Designing a minibinder for a RelE/ParE family protein

The target is a plasmid stabilization system protein of the RelE/ParE family, from Coprobacillaceae.

Target sequence: MAYKVFLDKEVIYKLDQIDKYCINHYNNYSFGKKLFNQIERVRSTIQYNPRLYPEIRPYHHKIVLSGLGYKLYYIVDDYNSVIVIYRLMKFYERY

Starting binder sequence: MSEELRELLKSKGLSVAIEVEGTVYLKDDEGRVVAIVYKKFVQILDPPSGVSYEEFKEALKEVKPKIVKYLEELE

Predicted structure:
Amino acid sequence: MAYKVFLDKEVIYKLDQIDKYCINHYNNYSFGKKLFNQIERVRSTIQYNPRLYPEIRPYHHKIVLSGLGYKLYYIVDDYNSVIVIYRLMKFYERY
Amino acid sequence: MSEELRELLKSKGLSVAIEVEGTVYLKDDEGRVVAIVYKKFVQILDPPSGVSYEEFKEALKEVKPKIVKYLEELE
């Protein structure tokens, strides 16, 4: 059974800001796309395997995006068969 | 969503992360999803930092009816 996987608007916004930052400051058009694509692979995986990645506290799961320096956080709602990806954080995130 | 509901949520350090499948997912000021509001009940995942479980439970009792009304109006 597939769960429906949604991204919090703040995650979508942060992805856009990361992409713009990489383009504007490093002339790097590929990093934002890599990050987006890897997040899409995560969505595709967890819809069938909601608990594949470690539960760091009840309901909350953490995924390390290896090689990109970011991590994702999501919750699993079994009542609705919904997953919400609610946080995208850089390693050693300041503030 | 009404401005009244948004201001009530904000007064408790809350905002809507996403609304899907007739359900509201609430986040705190740190961006963590802290509660799930279904039409018939509320599930607490984590209280916001510095808020006890009982304090958060009381805050959600105030918010739940307005969220449920909002959800019913979307149908």

All structures here are computer models, and every effect on binding is predicted from them rather than measured.

What does Y25R do? The binder's Tyr25 sits on its second strand, resting against the target's Ile75, Asp77 and Val84 and hydrogen bonding to Asp77 and Asn80.

Prediction: The mutation greatly impairs binding. The model cannot place this variant reliably, so its contacts are unknown, but a flexible, charged arginine probably suits this partly hydrophobic patch poorly.

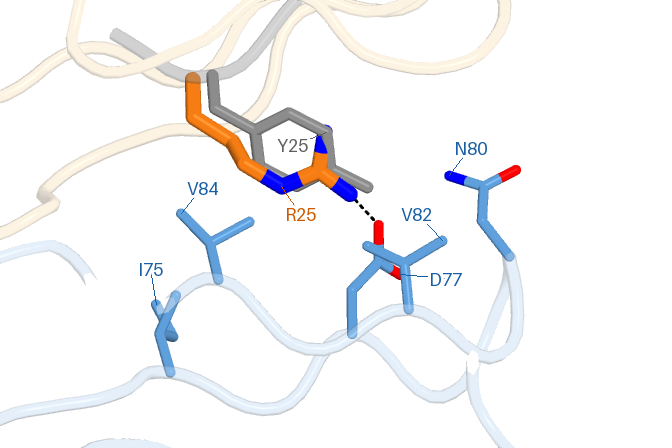
Y25R, with the old side chain in gray, the new one in orange, and target residues including Ile75, Asp77 and Asn80 in blue. Each close-up shows one of several predicted models, with close polar atoms joined by dashes; the text goes by what most predictions agree on, which may be fewer bonds.

How does Y38D fare? On the binder's third strand, Tyr38 hydrogen bonds to the target's Asp77 and lies against Asp77, Tyr79 and Asn80.

Prediction: It comes out far behind. Asp38 only grazes Tyr79, and binder Tyr25 loses its hydrogen bond to Asn80. Lost packing and a negative charge near Asp77 are the likely costs.

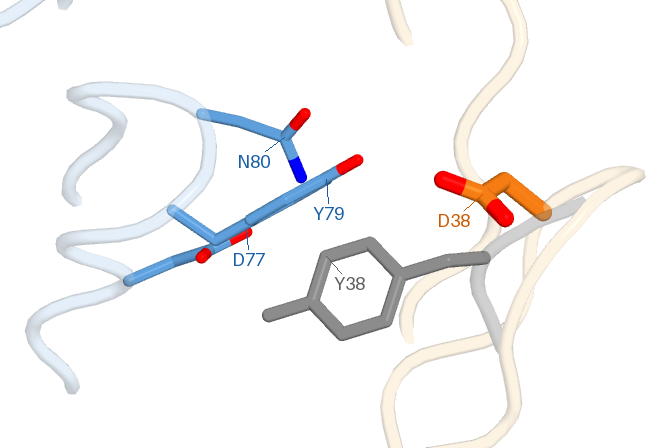
Y38D beside the target's Asp77, Tyr79 and Asn80.

What about R32F? The binder's loop residue Arg32 touches the target's Arg87, with its positive charge close to those of both Arg57 and Arg87.

Prediction: A stronger binder is expected, and R32F enters the working design. Phe32 settles against the target's Arg57, His60 and Tyr86, while binder Lys27 gains contact with Tyr86. Relief of charge repulsion plausibly helps.

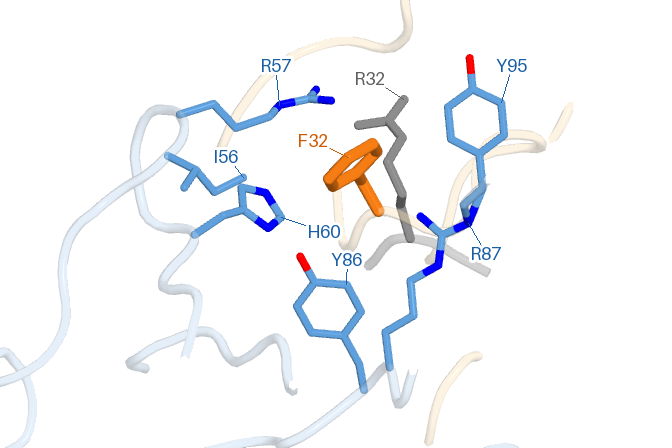
R32F among the target's Arg57, His60, Tyr86 and Arg87.

Does E30Q make a difference? Glu30, in the same binder loop, makes a backbone hydrogen bond to the target's Arg87.

Prediction: Binding is essentially unchanged, so Glu30 stays. Glutamine keeps the bond, which needs no particular side chain.

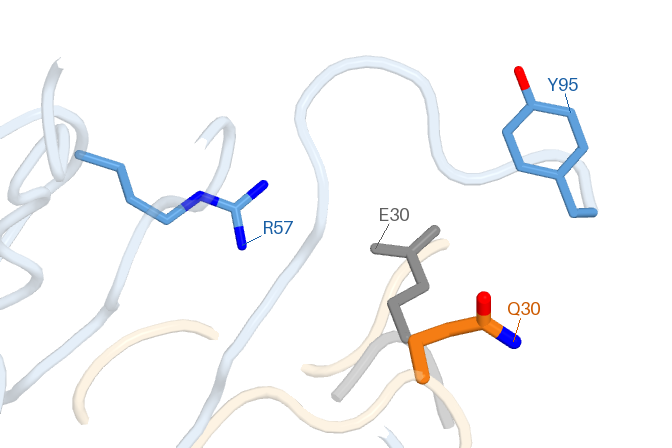
E30Q near the target's Arg57 and Tyr95.

What happens with Y25M? It replaces the binder tyrosine that covers the target's Ile75 and Val84 and hydrogen bonds to Asp77 and Asn80.

Prediction: This variant falls far behind the working design. Methionine touches Ile75, Asp77 and Val84 but makes neither hydrogen bond, and binder Lys27 loses hold of the target's Tyr86. Hydrophobic contact alone seems insufficient here.

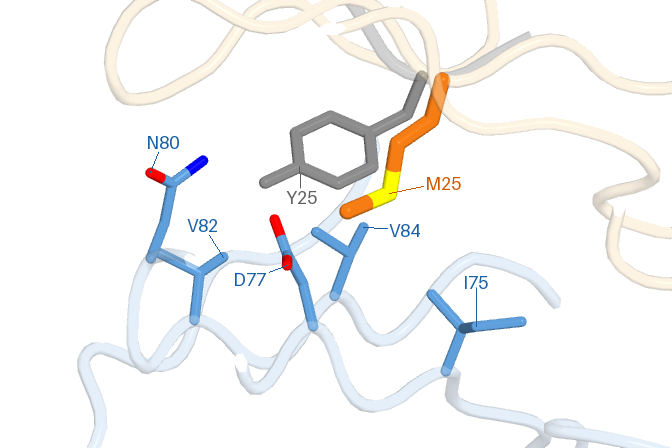
Y25M with the target's Ile75, Asp77, Asn80 and Val84.

How does F32I compare? The binder's Phe32 ring lies against the target's Arg57, His60 and Tyr86.

Prediction: The two come out about level, and Phe32 is kept. Isoleucine touches the target's Arg87 instead, suggesting that the earlier gain owed more to removing arginine than to the ring's particular contacts.

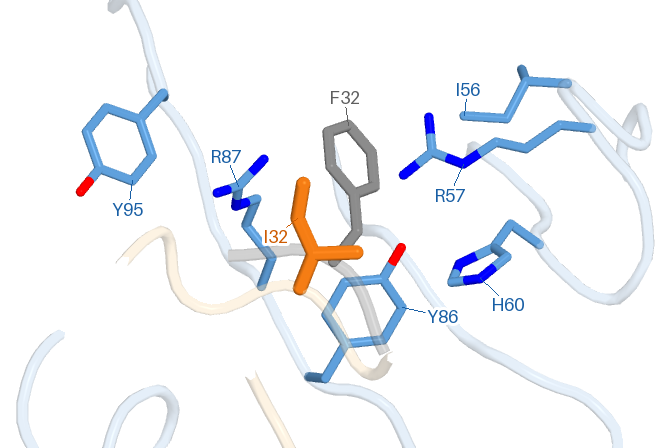
F32I among the target's Arg57, His60, Tyr86 and Arg87.

What follows from E30V? The binder's Glu30 meets the target through its backbone bond to Arg87.

Prediction: There is little change, and the mutation is not carried forward. Valine also preserves the bond, so neither charge nor polarity appears important in this side chain.

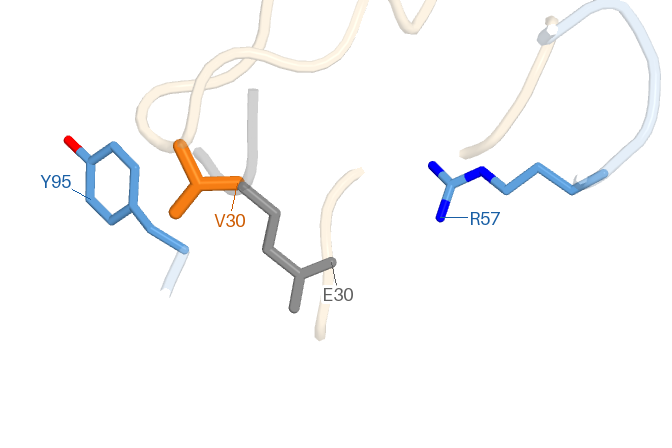
E30V near the target's Arg57 and Tyr95.

What does V20M bring? Val20, on the binder's first strand, sits against the target's Phe6.

Prediction: A much weaker binder is expected. Methionine keeps Phe6 and reaches the target's Val82, but binder Glu21 loses its salt bridge to target Lys4, and binder Phe32 leaves target His60. The longer side chain may nudge the binder out of position.

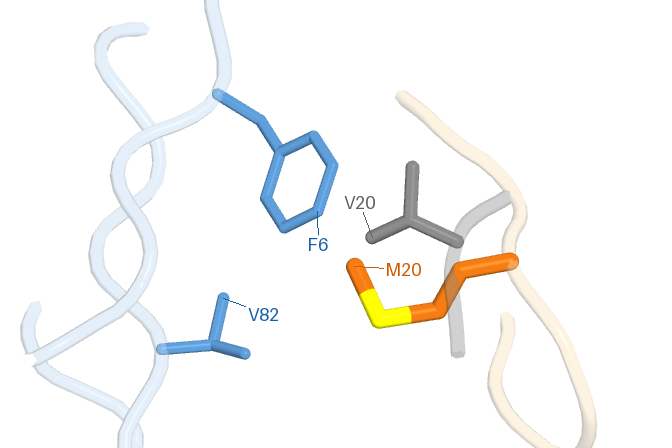
V20M beside the target's Phe6 and Val82.

How about L45Y? From a binder loop, Leu45 contacts the target's Tyr59 and Ile75.

Prediction: Binding is severely impaired in the model. Tyrosine retains both partners, but binder Tyr25 loses its contact with Ile75 and its hydrogen bond to target Asn80. The new shape may disturb this shared patch.

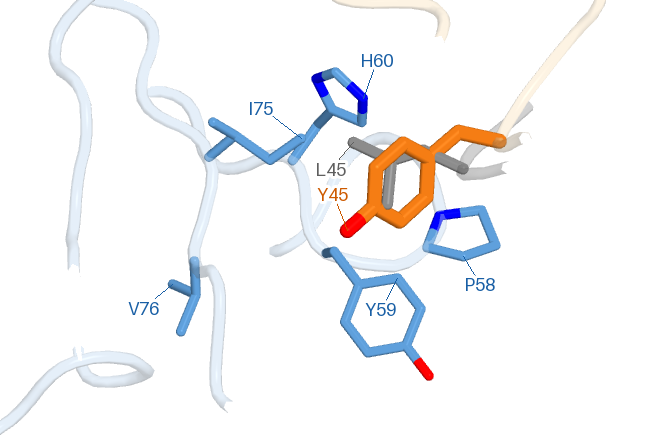
L45Y with the target's Tyr59, His60 and Ile75.

Where does Y38R land? The binder's Tyr38 hydrogen bonds to the target's Asp77 and also touches Tyr79 and Asn80.

Prediction: It roughly ties with the working design, which keeps Tyr38. Arginine forms a salt bridge with Asp77 and still lies along Tyr79, apparently doing the same job with different chemistry.

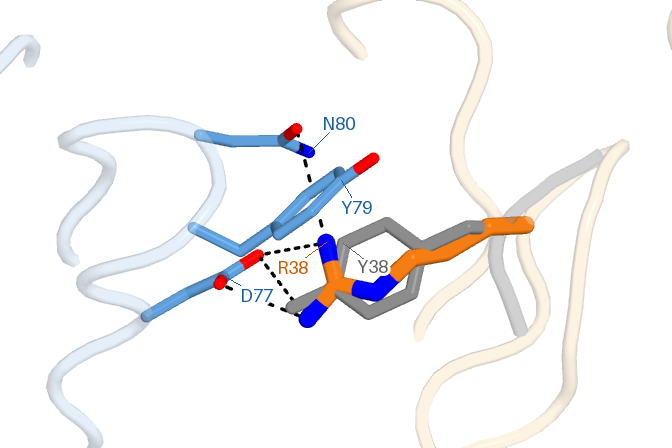
Y38R beside the target's Asp77, Tyr79 and Asn80.

What is the effect of F41V? Phe41, on the binder's fourth strand, leans on the target's Tyr79.

Prediction: The variant comes out well behind, by a large margin. Valine makes no lasting contact with the target, probably because it is too short to reach Tyr79.

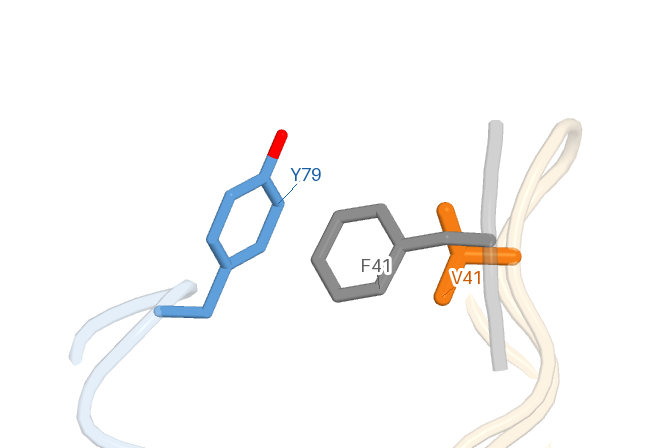
F41V next to the target's Tyr79.

What does Y38D do with Phe32 now in the binder? Tyr38 still contacts the target's Asp77, Tyr79 and Asn80.

Prediction: Weaker binding is expected again. Asp38 finds no steady partner, and binder Thr23 and Tyr25 both lose hydrogen bonds to Asn80. Since arginine is tolerated, aspartate's short reach and negative charge are the likely problems.

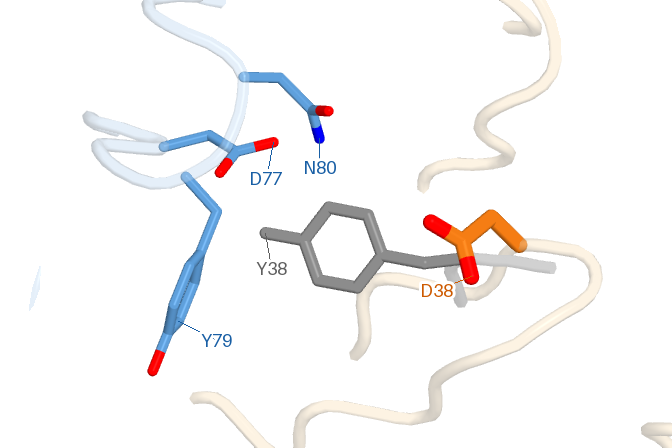
Y38D with the target's Asp77, Tyr79 and Asn80.

How does L45F perform? It replaces the binder leucine that rests on the target's Tyr59 and Ile75.

Prediction: It comes out behind. Phenylalanine adds contact with the target's His60, but binder Phe32 loses that contact, and binder Tyr25 again gives up Ile75 and its bond to target Asn80. The disturbance seen with tyrosine evidently does not require the hydroxyl.

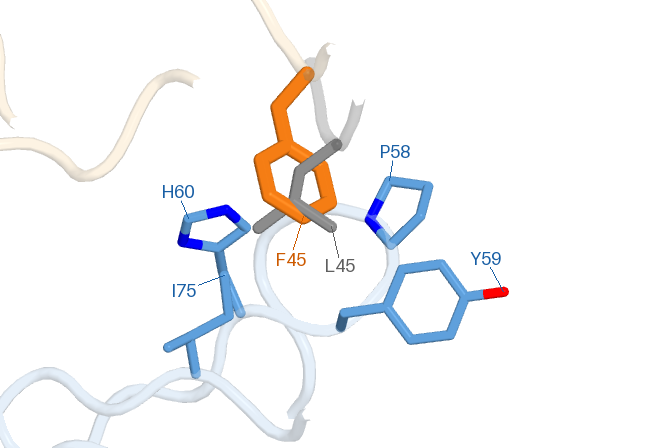
L45F with the target's Pro58, Tyr59, His60 and Ile75.

And L45V? This puts a smaller side chain where the binder's Leu45 meets the target's Tyr59 and Ile75.

Prediction: This mutation also impairs binding. Valine touches both residues and the target's His60, yet binder Tyr25 loses Ile75 once more. All three replacements share that loss, suggesting that leucine's shape helps Tyr25 sit in place.

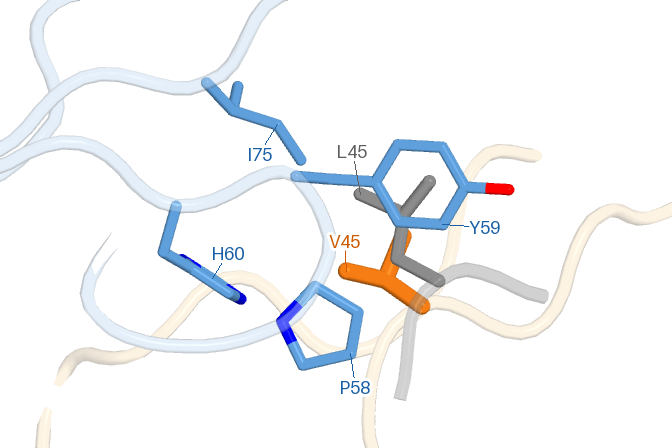
L45V with the target's Pro58, Tyr59, His60 and Ile75.

What comes of F32Y? It adds a hydroxyl to the binder ring that lies against the target's Arg57, His60 and Tyr86.

Prediction: The variant comes out ahead and becomes the working design. Tyr32 keeps those contacts and adds a hydrogen bond to the target's Arg87, the most likely source of the gain.

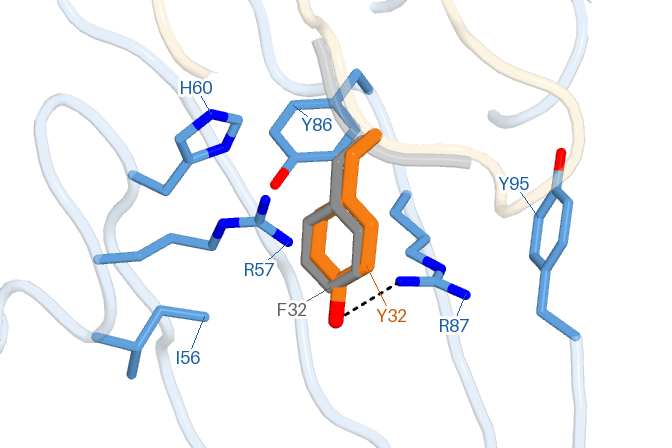
F32Y among the target's Arg57, His60, Tyr86 and Arg87.

What does K27G change? Lys27, on the binder's second strand, forms salt bridges with the target's Asp8 and Glu10, touches Tyr86 and hydrogen bonds to its backbone.

Prediction: Far weaker binding is expected, and glycine keeps none of these contacts. F32I lost the Tyr86 interactions at no clear cost, so the salt bridges may matter more. Glycine could also loosen the strand.

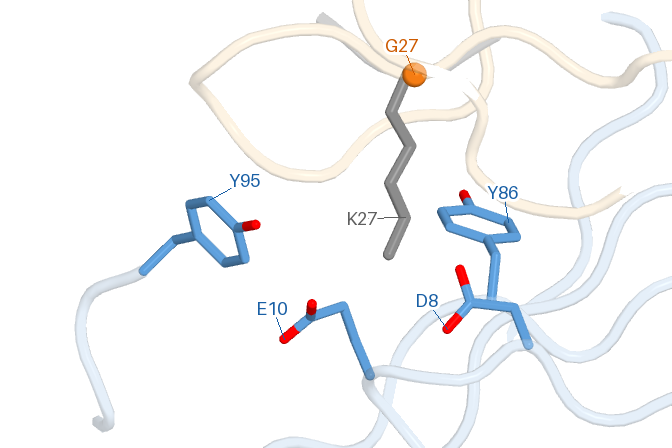
K27G near the target's Asp8, Glu10 and Tyr86.

How does Y32E turn out? The binder's Tyr32 contacts the target's Arg57, His60 and Tyr86 and hydrogen bonds to Arg87.

Prediction: Binding stays about the same, and Tyr32 remains. Glutamate forms salt bridges with both arginines and a hydrogen bond to Tyr86, while binder Gly31 gains a backbone bond to Arg87. These polar contacts seem to make up for the missing ring.

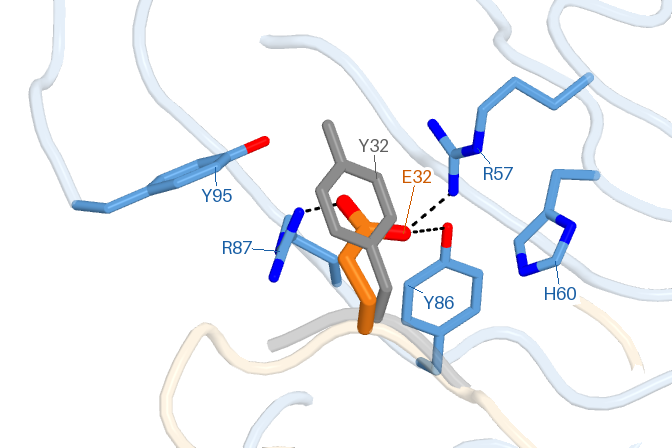
Y32E among the target's Arg57, His60, Tyr86 and Arg87.

What happens with V20G? The binder's Val20 provides hydrophobic contact with the target's Phe6.

Prediction: The variant lands far behind. Glycine has no stable target contact, and neighboring binder Glu21 also leaves Phe6. Lost packing and a more flexible strand could both contribute.

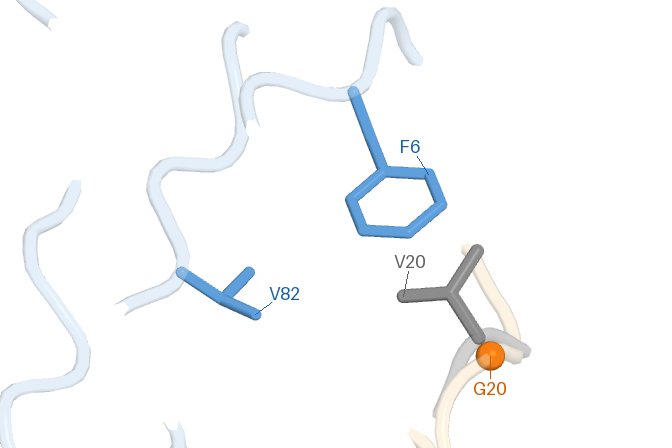
V20G beside the target's Phe6 and Val82.

The best design overall differs from the start only by R32Y, reached through R32F and then F32Y. It is predicted to bind more strongly than the starting binder, and its interface is modelled with confidence.

Final binder sequence: MSEELRELLKSKGLSVAIEVEGTVYLKDDEGYVVAIVYKKFVQILDPPSGVSYEEFKEALKEVKPKIVKYLEELE

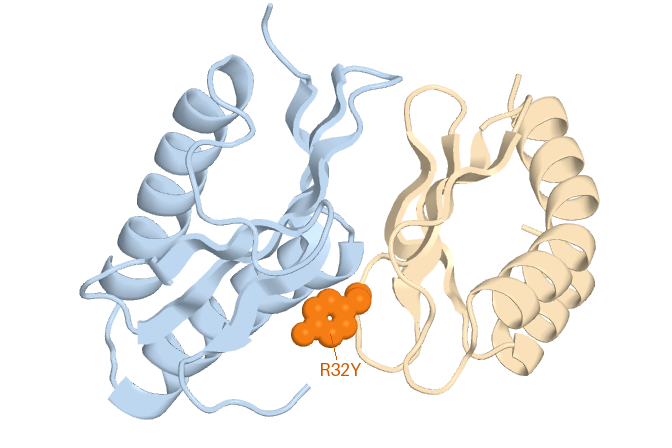
The final complex, with the target in pale blue, the binder in pale orange and the R32Y side chain as orange spheres.

The predictions favor a binder whose strands combine closely fitted packing with specific polar contacts. Binder Tyr25 supplies both, covering the target's Ile75 and Val84 while hydrogen bonding to Asp77 and Asn80. Binder Lys27 offers a positive charge to the target's Asp8 and Glu10, and the ring of binder Phe41 reaches target Tyr79. Position 38 does best with a long side chain, tyrosine or arginine, that bonds to Asp77 and touches Tyr79.

At binder position 32, the predictions favor tyrosine or glutamate, which can bond to the target's Arg87, over purely hydrophobic residues, with arginine the least favored of those tried. Position 30 works through its backbone and tolerates both replacements. The changes to avoid are aspartate at 38, loss of the hydrogen bonding ring at 25, trimming the side chains at 27 or 41, and resizing Val20 or Leu45, where larger and smaller residues alike are predicted to weaken binding, even when they touch more target residues.